The target was a bacterial carrier domain-containing protein, or possibly one domain of it, with the sequence: MAISSETENRVLRVIAANVAEIMPNVDASAVSIDGRLADYGCNSIDRADIVWKTLEDLQLEIPVVEFSGVSDIRGLTELLCRHLEAR

The starting minibinder had the sequence: SKYEEYLNKAIEFMEYLFEQQSGKMSPEDIAAFKEAYRRLKSGEAKTPEDFREVMKTLRDIFDDSDSIFVYAILVMIKRAIDKIIAILLGLPQ

Co-folded model of the target and the binder:
């Protein structure tokens, strides 16, 4: 299924908002699709919370195994977009 | 029971996490992980503080990971643990 730039922008905005919510010293605008969640100084549970909150905000349930090999925000965005567009 | 259901889920996801990550872990992190796991499996972890300590141990072990796969497994564990804590505190899950 093709991933639209509109869907990618929506997903990235949600991720960025959640990073900024958990890390108040990080502007959402500083979150790069080519970055990693660890780049923003949050601990591993904060990073887990960012992933969980993002899934919740997008109303997605994704089997954990599908995250295999996903490391950067681009990979996360692409996975979430595929699920949103498969609805 | 709901308590046992959530405890079993936490245990299962901890087992999965260890299976996926133990080859990358230091001996010190392996020992810490196994102790946290033992406390859940044995029933020795009983209070909200005990369960928060388990999550803190996992947080510390995987703090240097940049893997979203690791974070996805951690969130499944945290969800189960938060529900156990809610039960112990008499809160809705």
């Amino acid at each position: 299924m093709a991933i639209s730039s509109e869907t990618e922008n929506r997903v990235l905005r949600v991720i960025a908002a959640n990073v900024a919510e958990i890390m108040p010293n990080v502007d959402a605008s500083a979150v790069s699709i080519d970055g990693r969640l660890a780049d923003y100084g949050c601990n591993s549970i904060d990073r887990a919370d960012i992933v969980w909150k993002t899934l919740e905000d997008l109303q997605l349930e994704i089997p954990v195994v599908e995250f295999s090999g996903v490391s950067d925000i681009r990979g996360l965005t692409e996975l979430l977009c595929r699920h949103l567009e498969a609805r | 029971s709901k308590y046992e259901e959530y405890l079993n889920k936490a245990i299962e996801f901890m087992e999965y996490l260890f299976e996926q990550q133990s080859g990358k872990m230091s001996p010190e992190d392996i020992a810490a992980f196994k102790e946290a796991y033992r406390r859940l499996k044995s029933g020795e972890a009983k209070t909200p503080e005990d369960f928060r300590e388990v999550m803190k141990t996992l947080r510390d072990i995987f703090d240097d990971s940049d893997s979203i796969f690791v974070y996805a497994i951690l969130v499944m564990i945290k969800r189960a643990i938060d529900k156990i804590i809610a039960i112990l505190l008499g809160l809705p899950q």

Nothing was measured experimentally; all structures and binding effects were predicted by computation.

The first mutant combined two binder edits, methionine 55 to glutamine and aspartate 66 to glycine. Met55, in helix 3, had rested against target Ile45, and the loop residue Asp66 had formed a salt bridge with target Arg36. Predicted binding was greatly reduced, and no reliable model of the complex was obtained. Losing the charge pair and loosening the loop may have contributed, but the two edits could not be separated.

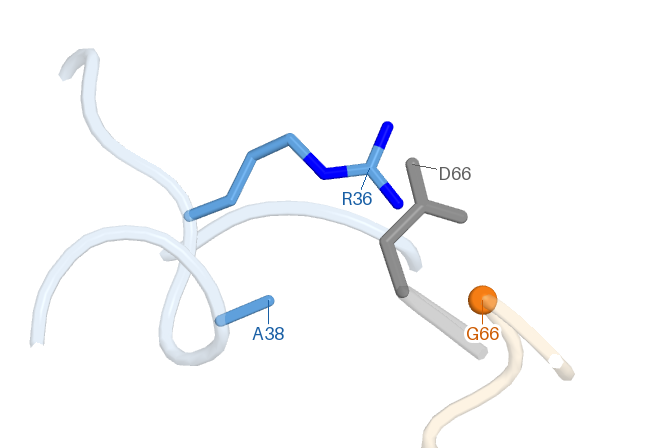
Binder aspartate 66 to glycine, with the old residue in gray, the new one in orange, and target Arg36 and Ala38 in blue. Throughout, dashed lines are the polar contacts of just the one model drawn; the text follows the consensus of the predictions, so the two can differ.

Aspartate 63 to serine altered the same binder loop. Asp63 had touched target Asn43, hydrogen-bonded to the backbone of target Ser44, and held target Arg47 through both a backbone hydrogen bond and a salt bridge. This mutant was predicted to bind far more weakly than the starting design. Its position on the target was uncertain; serine, short and uncharged, probably could not maintain the polar network.

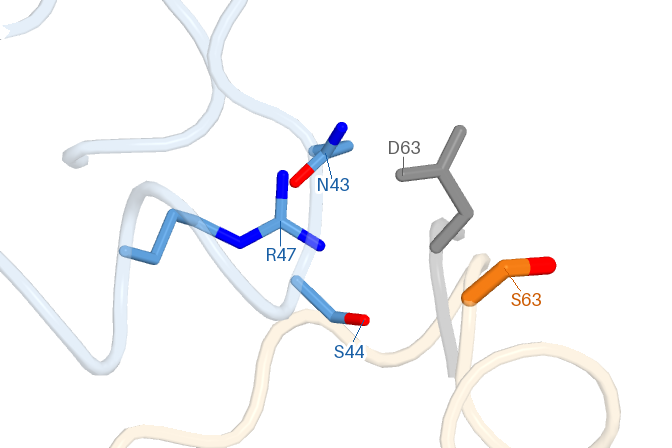
Binder aspartate 63 to serine, beside target Asn43, Ser44 and Arg47.

Aspartate 63 to leucine replaced the same partner of target Asn43, Ser44 and Arg47. The edit was expected to reduce affinity sharply, and it left no well-defined complex. Leucine resembles aspartate in size and branching, which suggested that the site depended on the carboxylate more than on shape.

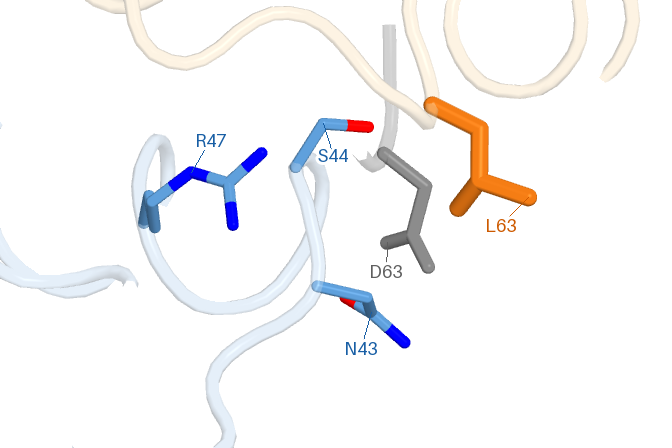
Binder aspartate 63 to leucine, beside target Asn43, Ser44 and Arg47.

In binder helix 4, tyrosine 71 to aspartate changed a residue that had lain against target Leu37, Arg47 and Ala48 and hydrogen-bonded to that arginine. It was predicted to be strongly deleterious. The binder could not be placed reliably, plausibly because a small charged group could not cover the largely nonpolar surface beneath the ring.

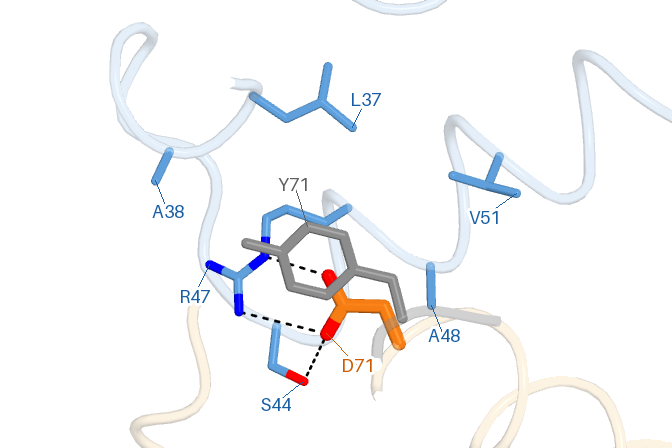
Binder tyrosine 71 to aspartate, with target residues including Leu37, Arg47 and Ala48.

The next mutant carried methionine 76 to tryptophan, at a helix 4 position that had contacted target Val64. It was expected to be a much weaker binder. No dependable contacts emerged, but the rigid indole may have been too bulky for a space that accommodated flexible methionine.

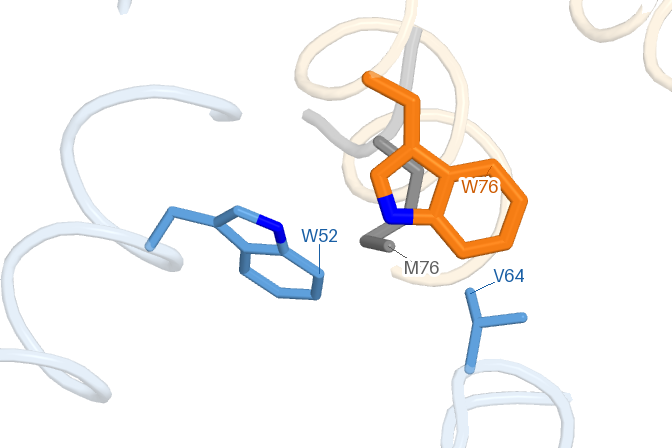
Binder methionine 76 to tryptophan, near target Trp52 and Val64.

Arginine 59 to glutamine lay in binder helix 3, where the arginine had touched target Asn43 and Ile45 and made a backbone hydrogen bond to target Ser44. Predicted binding fell steeply. Glutamine kept the Ser44 and Ile45 interactions but no longer reached Asn43. Elsewhere, binder Ile68 gained contact with target Val51, while the binder lost the backbone bond from Phe69 to target Val70, the contact of Met76 with target Val64, and the salt bridge from Lys78 to target Asp49. In this sequence context, the edit appeared to shift how helix 4 was seated.

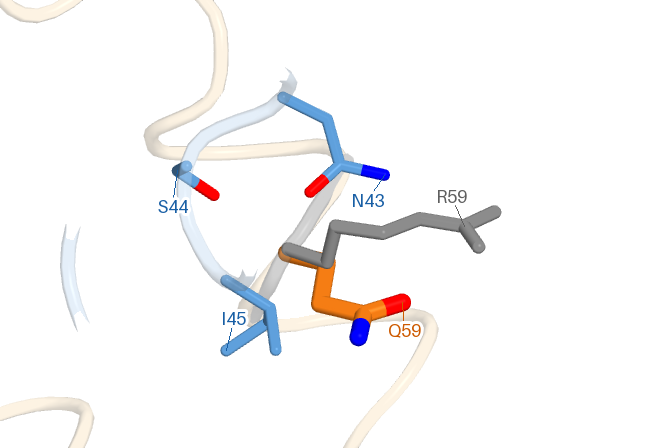
Binder arginine 59 to glutamine, with target Asn43, Ser44 and Ile45.

Tyrosine 71 to histidine was paired with arginine 79 to methionine. Binder Tyr71 had covered target Leu37, Arg47 and Ala48, and Arg79, farther along helix 4, had leaned on target Trp52. The pair was predicted to bind much more weakly, with no settled orientation. Either the smaller, more polar ring or the loss of a cation beside the target indole could have been responsible.

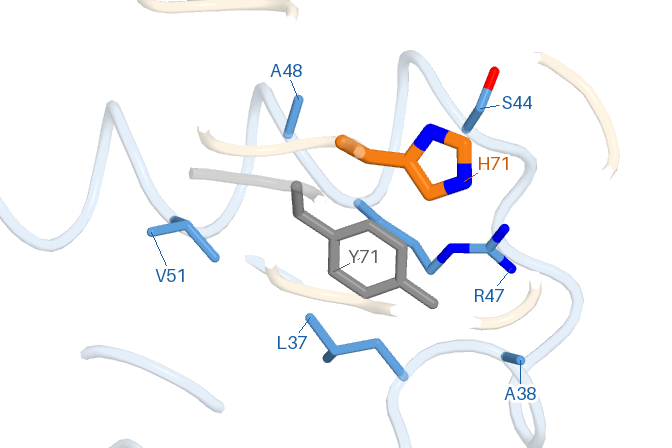
Binder tyrosine 71 to histidine, with target residues including Leu37, Arg47 and Ala48.

Isoleucine 73 to threonine affected a helix 4 residue that had only grazed target Val64. Predicted binding was severely reduced, and the complex could not be modelled with confidence. So marginal a contact did not explain the result, although a polar residue with low helix propensity might have disturbed the binder's own fold.

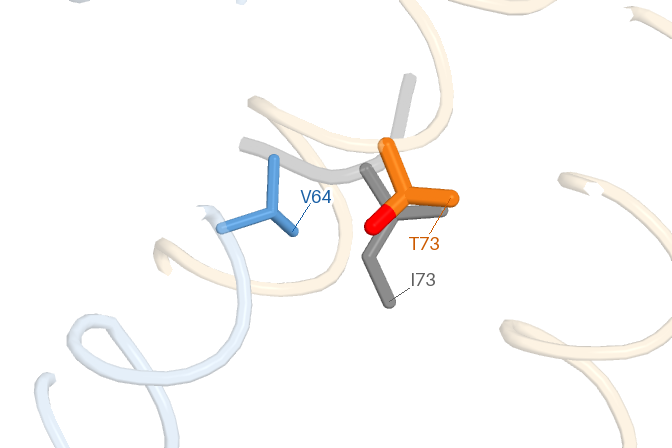
Binder isoleucine 73 to threonine, near target Val64.

Aspartate 66 to tyrosine and tyrosine 71 to tryptophan were introduced together. The binder aspartate had paired with target Arg36, and the tyrosine had occupied the patch formed by target Leu37, Arg47 and Ala48. The combination was predicted to be highly deleterious and gave no trustworthy arrangement of the chains. Loss of the salt bridge and crowding by larger side chains were both possible causes.

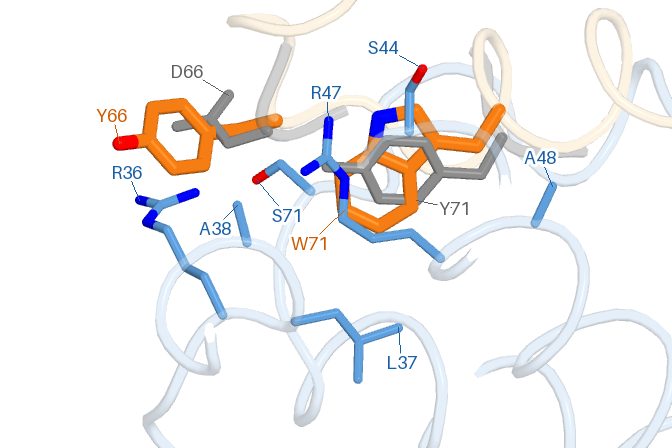
Binder aspartate 66 to tyrosine and tyrosine 71 to tryptophan, with target residues including Arg36, Leu37 and Arg47.

Serine 65 to tyrosine changed a binder loop residue that had made a backbone hydrogen bond to target Arg47. Predicted binding was essentially unchanged, and the starting design remained the best design so far. Tyrosine preserved the bond, presumably because it did not rely on this side chain. Binder Phe13 gained contact with target Val64 as binder Phe69 lost it. Binder Asp63 gained a hydrogen bond to target Ser44 but lost its salt bridge, and binder Ile68 added a backbone bond to target Ser71. These changes may have offset one another.

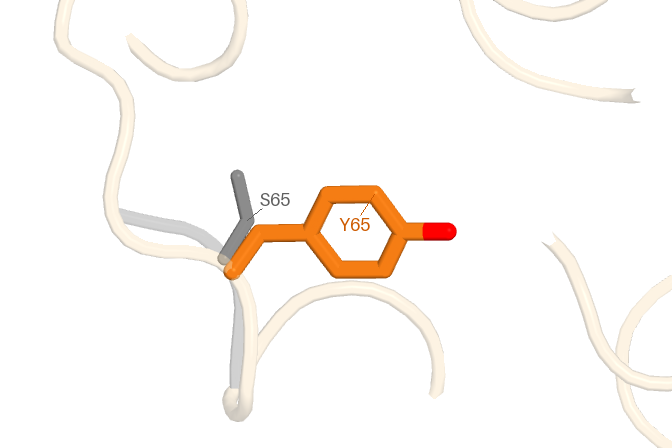
Binder serine 65 to tyrosine, with no target residue near enough to be shown.

Another mutant joined aspartate 63 to threonine with isoleucine 73 to leucine. Binder Asp63 had engaged target Asn43, Ser44 and Arg47, whereas binder Ile73 had scarcely reached target Val64. A far weaker binder was expected, and its contacts could not be assigned. Given the serine and leucine mutants at position 63, removing the carboxylate could have sufficed, though an effect at position 73 was not excluded.

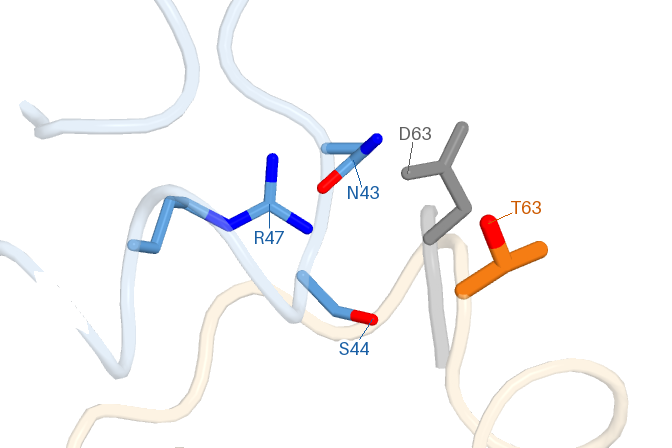
Binder aspartate 63 to threonine, beside target Asn43, Ser44 and Arg47.

Tyrosine 71 to serine put a small hydroxyl-bearing residue where the binder's phenol had met target Leu37, Arg47 and Ala48. This edit was expected to reduce affinity greatly. No convincing complex resulted, probably because serine could neither supply the ring's packing nor carry its hydroxyl as far.

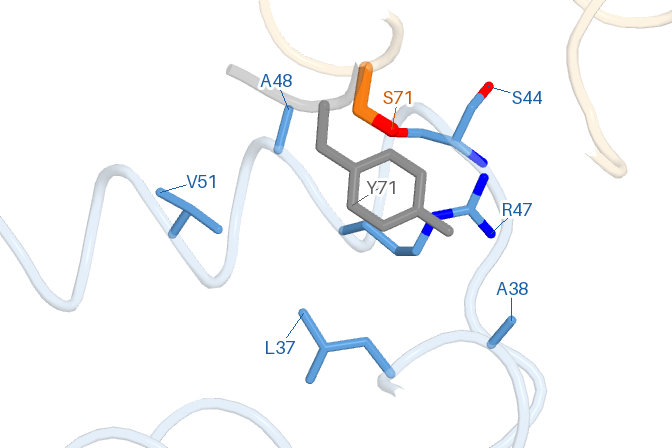
Binder tyrosine 71 to serine, with target residues including Leu37, Arg47 and Ala48.

Tyrosine 71 to tryptophan was then tested alone, again opposite target Leu37, Arg47 and Ala48. The mutant was predicted to bind far more weakly, and its binding mode was unresolved. Aromatic character was apparently insufficient, since the indole is wider than the phenol and places its hydrogen-bond donor differently.

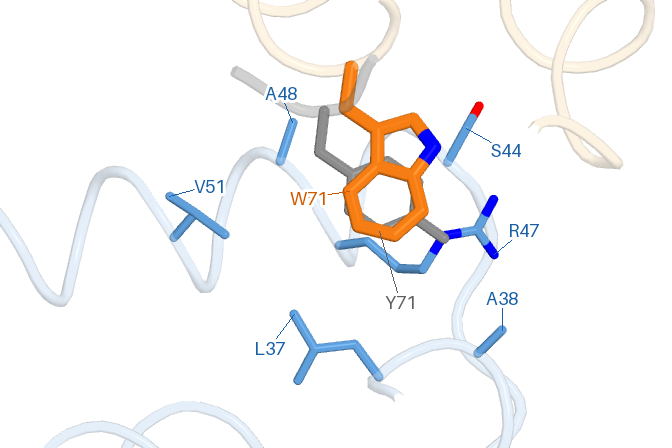
Binder tyrosine 71 to tryptophan, with target residues including Leu37, Arg47 and Ala48.

Glutamate 12 to glycine was combined with methionine 55 to leucine. Glu12, in binder helix 1, had made no persistent target contact, while binder Met55 had rested on target Ile45. Predicted binding was greatly improved, and this became the best design so far, with both edits carried forward. Gly12 likewise had no persistent contact, and Leu55 only brushed Ile45. The contacts therefore did not explain the gain, and neither edit could be credited alone.

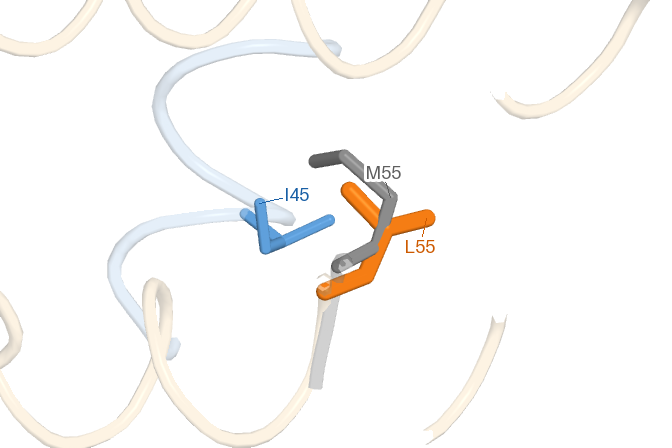
Binder methionine 55 to leucine, near target Ile45.

On this background, tyrosine 71 to leucine replaced a binder residue that had touched target Leu37, Arg47, Ala48 and Val51 and hydrogen-bonded to the arginine. Relative to the best design so far, it was predicted to be strongly deleterious. Leucine contacted target Ser44, Arg47 and Ala48, without the hydrogen bond. Binder Ile68 lost target Leu37 and Leu76, and binder Phe69 lost its backbone bond to target Val70, although binder Phe69 and Ala72 picked up target Val65 and Val64, respectively. Together with the other edits here, this suggested a need for both the shape and the hydroxyl of tyrosine.

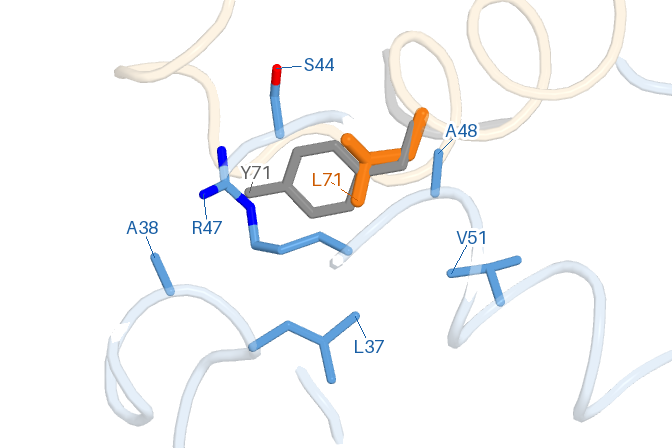
Binder tyrosine 71 to leucine, with target residues including Ser44, Arg47 and Ala48.

Valine 75 to glycine changed a helix 4 residue that had sat against target Ala48 and Trp52. The mutant was predicted to bind more tightly and was carried forward as the best design so far. Glycine made only faint contact with those residues, but its neighbors engaged: binder Ala72 formed a backbone hydrogen bond to target Trp52, binder Met76 packed against the same tryptophan, and binder Arg79 formed a salt bridge with target Glu56. The backbone bond between binder Phe69 and target Val70 was lost. Removing the branched side chain may have let the helix settle closer around the indole.

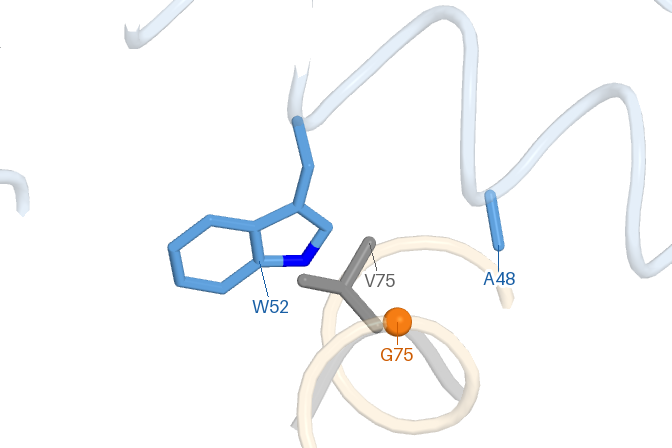
Binder valine 75 to glycine, opposite target Ala48 and Trp52.

Arginine 59 to glutamine was next paired with phenylalanine 69 to isoleucine. Binder Arg59 had contacted target Asn43, Ser44 and Ile45, and Phe69, in helix 4, had covered target Val64, Phe67 and Ser68. The pair was predicted to be about neutral and was not kept. Both new residues retained those partners, and Gln59 added a hydrogen bond to Asn43. Binder Leu74 gained target Ile45, while binder Ile68 lost target Leu37. The contrast with glutamine's earlier result could have reflected either the altered background or the accompanying edit.

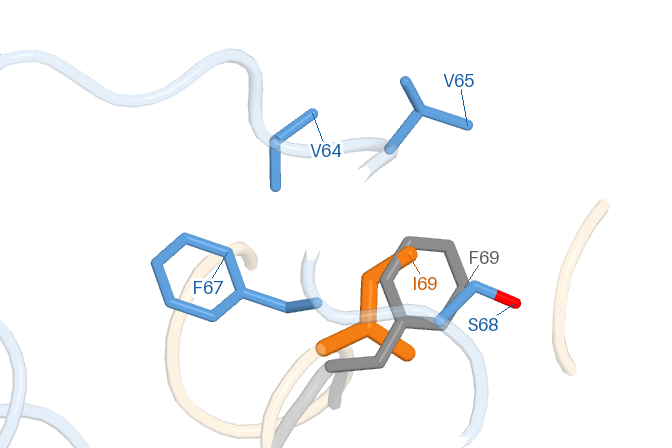
Binder phenylalanine 69 to isoleucine, with target Val64, Val65, Phe67 and Ser68.

Leucine 55 to glutamate placed a charge at a helix 3 position that had lightly touched target Ile45. Predicted binding was little changed, so leucine was retained. Glutamate made similarly slight contact, suggesting that this position lay at the rim of the interface and did not require a hydrophobic residue in this background.

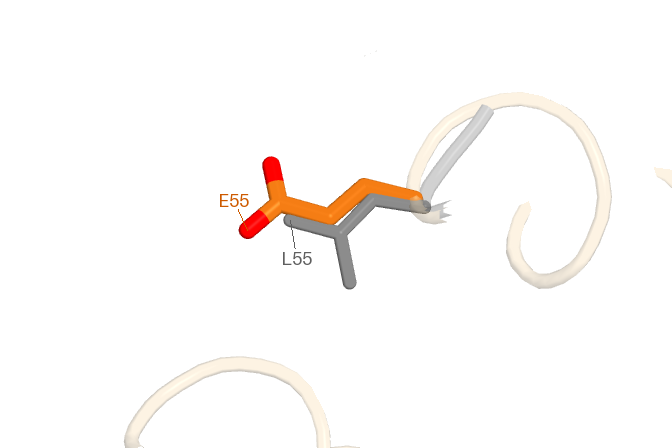
Binder leucine 55 to glutamate, with no target residue close enough to appear.

Isoleucine 68 to serine altered a helix 4 residue that had nestled among target Leu37, Phe67, Val70, Ser71 and Leu76 and shared a backbone hydrogen bond with Val70. Affinity was expected to stay about the same, and the edit was not adopted. Serine kept only the packing and backbone bond with target Val70. The contacts did not readily explain this tolerance; the main-chain interaction may have mattered more than the side chain.

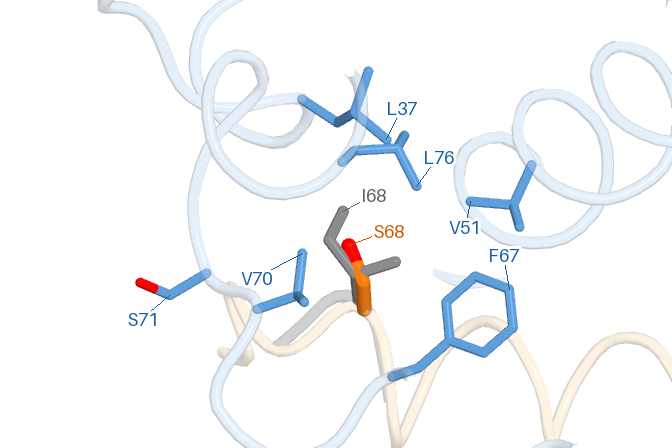
Binder isoleucine 68 to serine, with target residues including Leu37, Phe67 and Val70.

The best design overall carried glutamate 12 to glycine, methionine 55 to leucine and valine 75 to glycine. It had a confidently modelled interface and was predicted to bind far more tightly than the starting design. Its sequence was: SKYEEYLNKAIGFMEYLFEQQSGKMSPEDIAAFKEAYRRLKSGEAKTPEDFREVLKTLRDIFDDSDSIFVYAILGMIKRAIDKIIAILLGLPQ

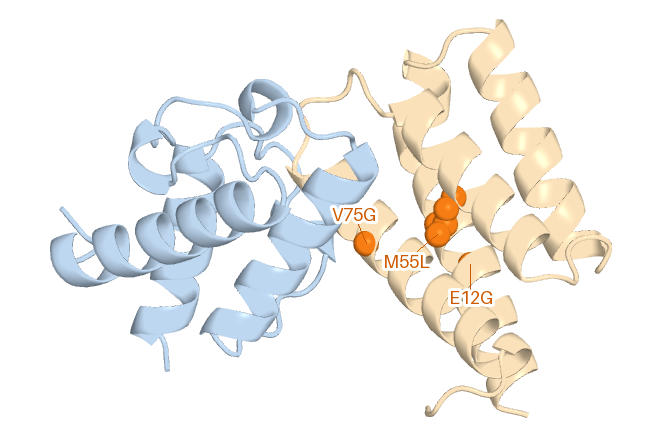
The final complex, with the target in pale blue, the binder in pale orange, and side chains differing from the start as orange spheres.

Overall, the predictions favored a binder that met this target with an acidic loop and a closely fitted helix 4. The clearest preferences were for aspartate at binder position 63, facing target Asn43, Ser44 and Arg47, and tyrosine at 71, covering target Leu37, Ala48 and Val51 while hydrogen-bonding to Arg47. Every mutant that replaced either was predicted to bind much more weakly. Glycine was preferred to valine at 75, apparently allowing binder Ala72, Met76 and Arg79 to gather around target Trp52. Salt bridges from binder Asp66, Lys78 and Arg79 to target Arg36, Asp49 and Glu56, respectively, accompanied these contacts, although none of those binder residues was edited alone.

The predictions disfavored tryptophan in place of methionine at binder position 76 and threonine in place of isoleucine at 73. Arginine was the safer residue at 59, where glutamine was tolerated in only one of two contexts. There was more latitude at 55, 65 and 68, and position 69 accepted another hydrophobic residue within a double mutant. Gly12 and Leu55 were favored as a pair, for reasons that the modelled contacts did not reveal.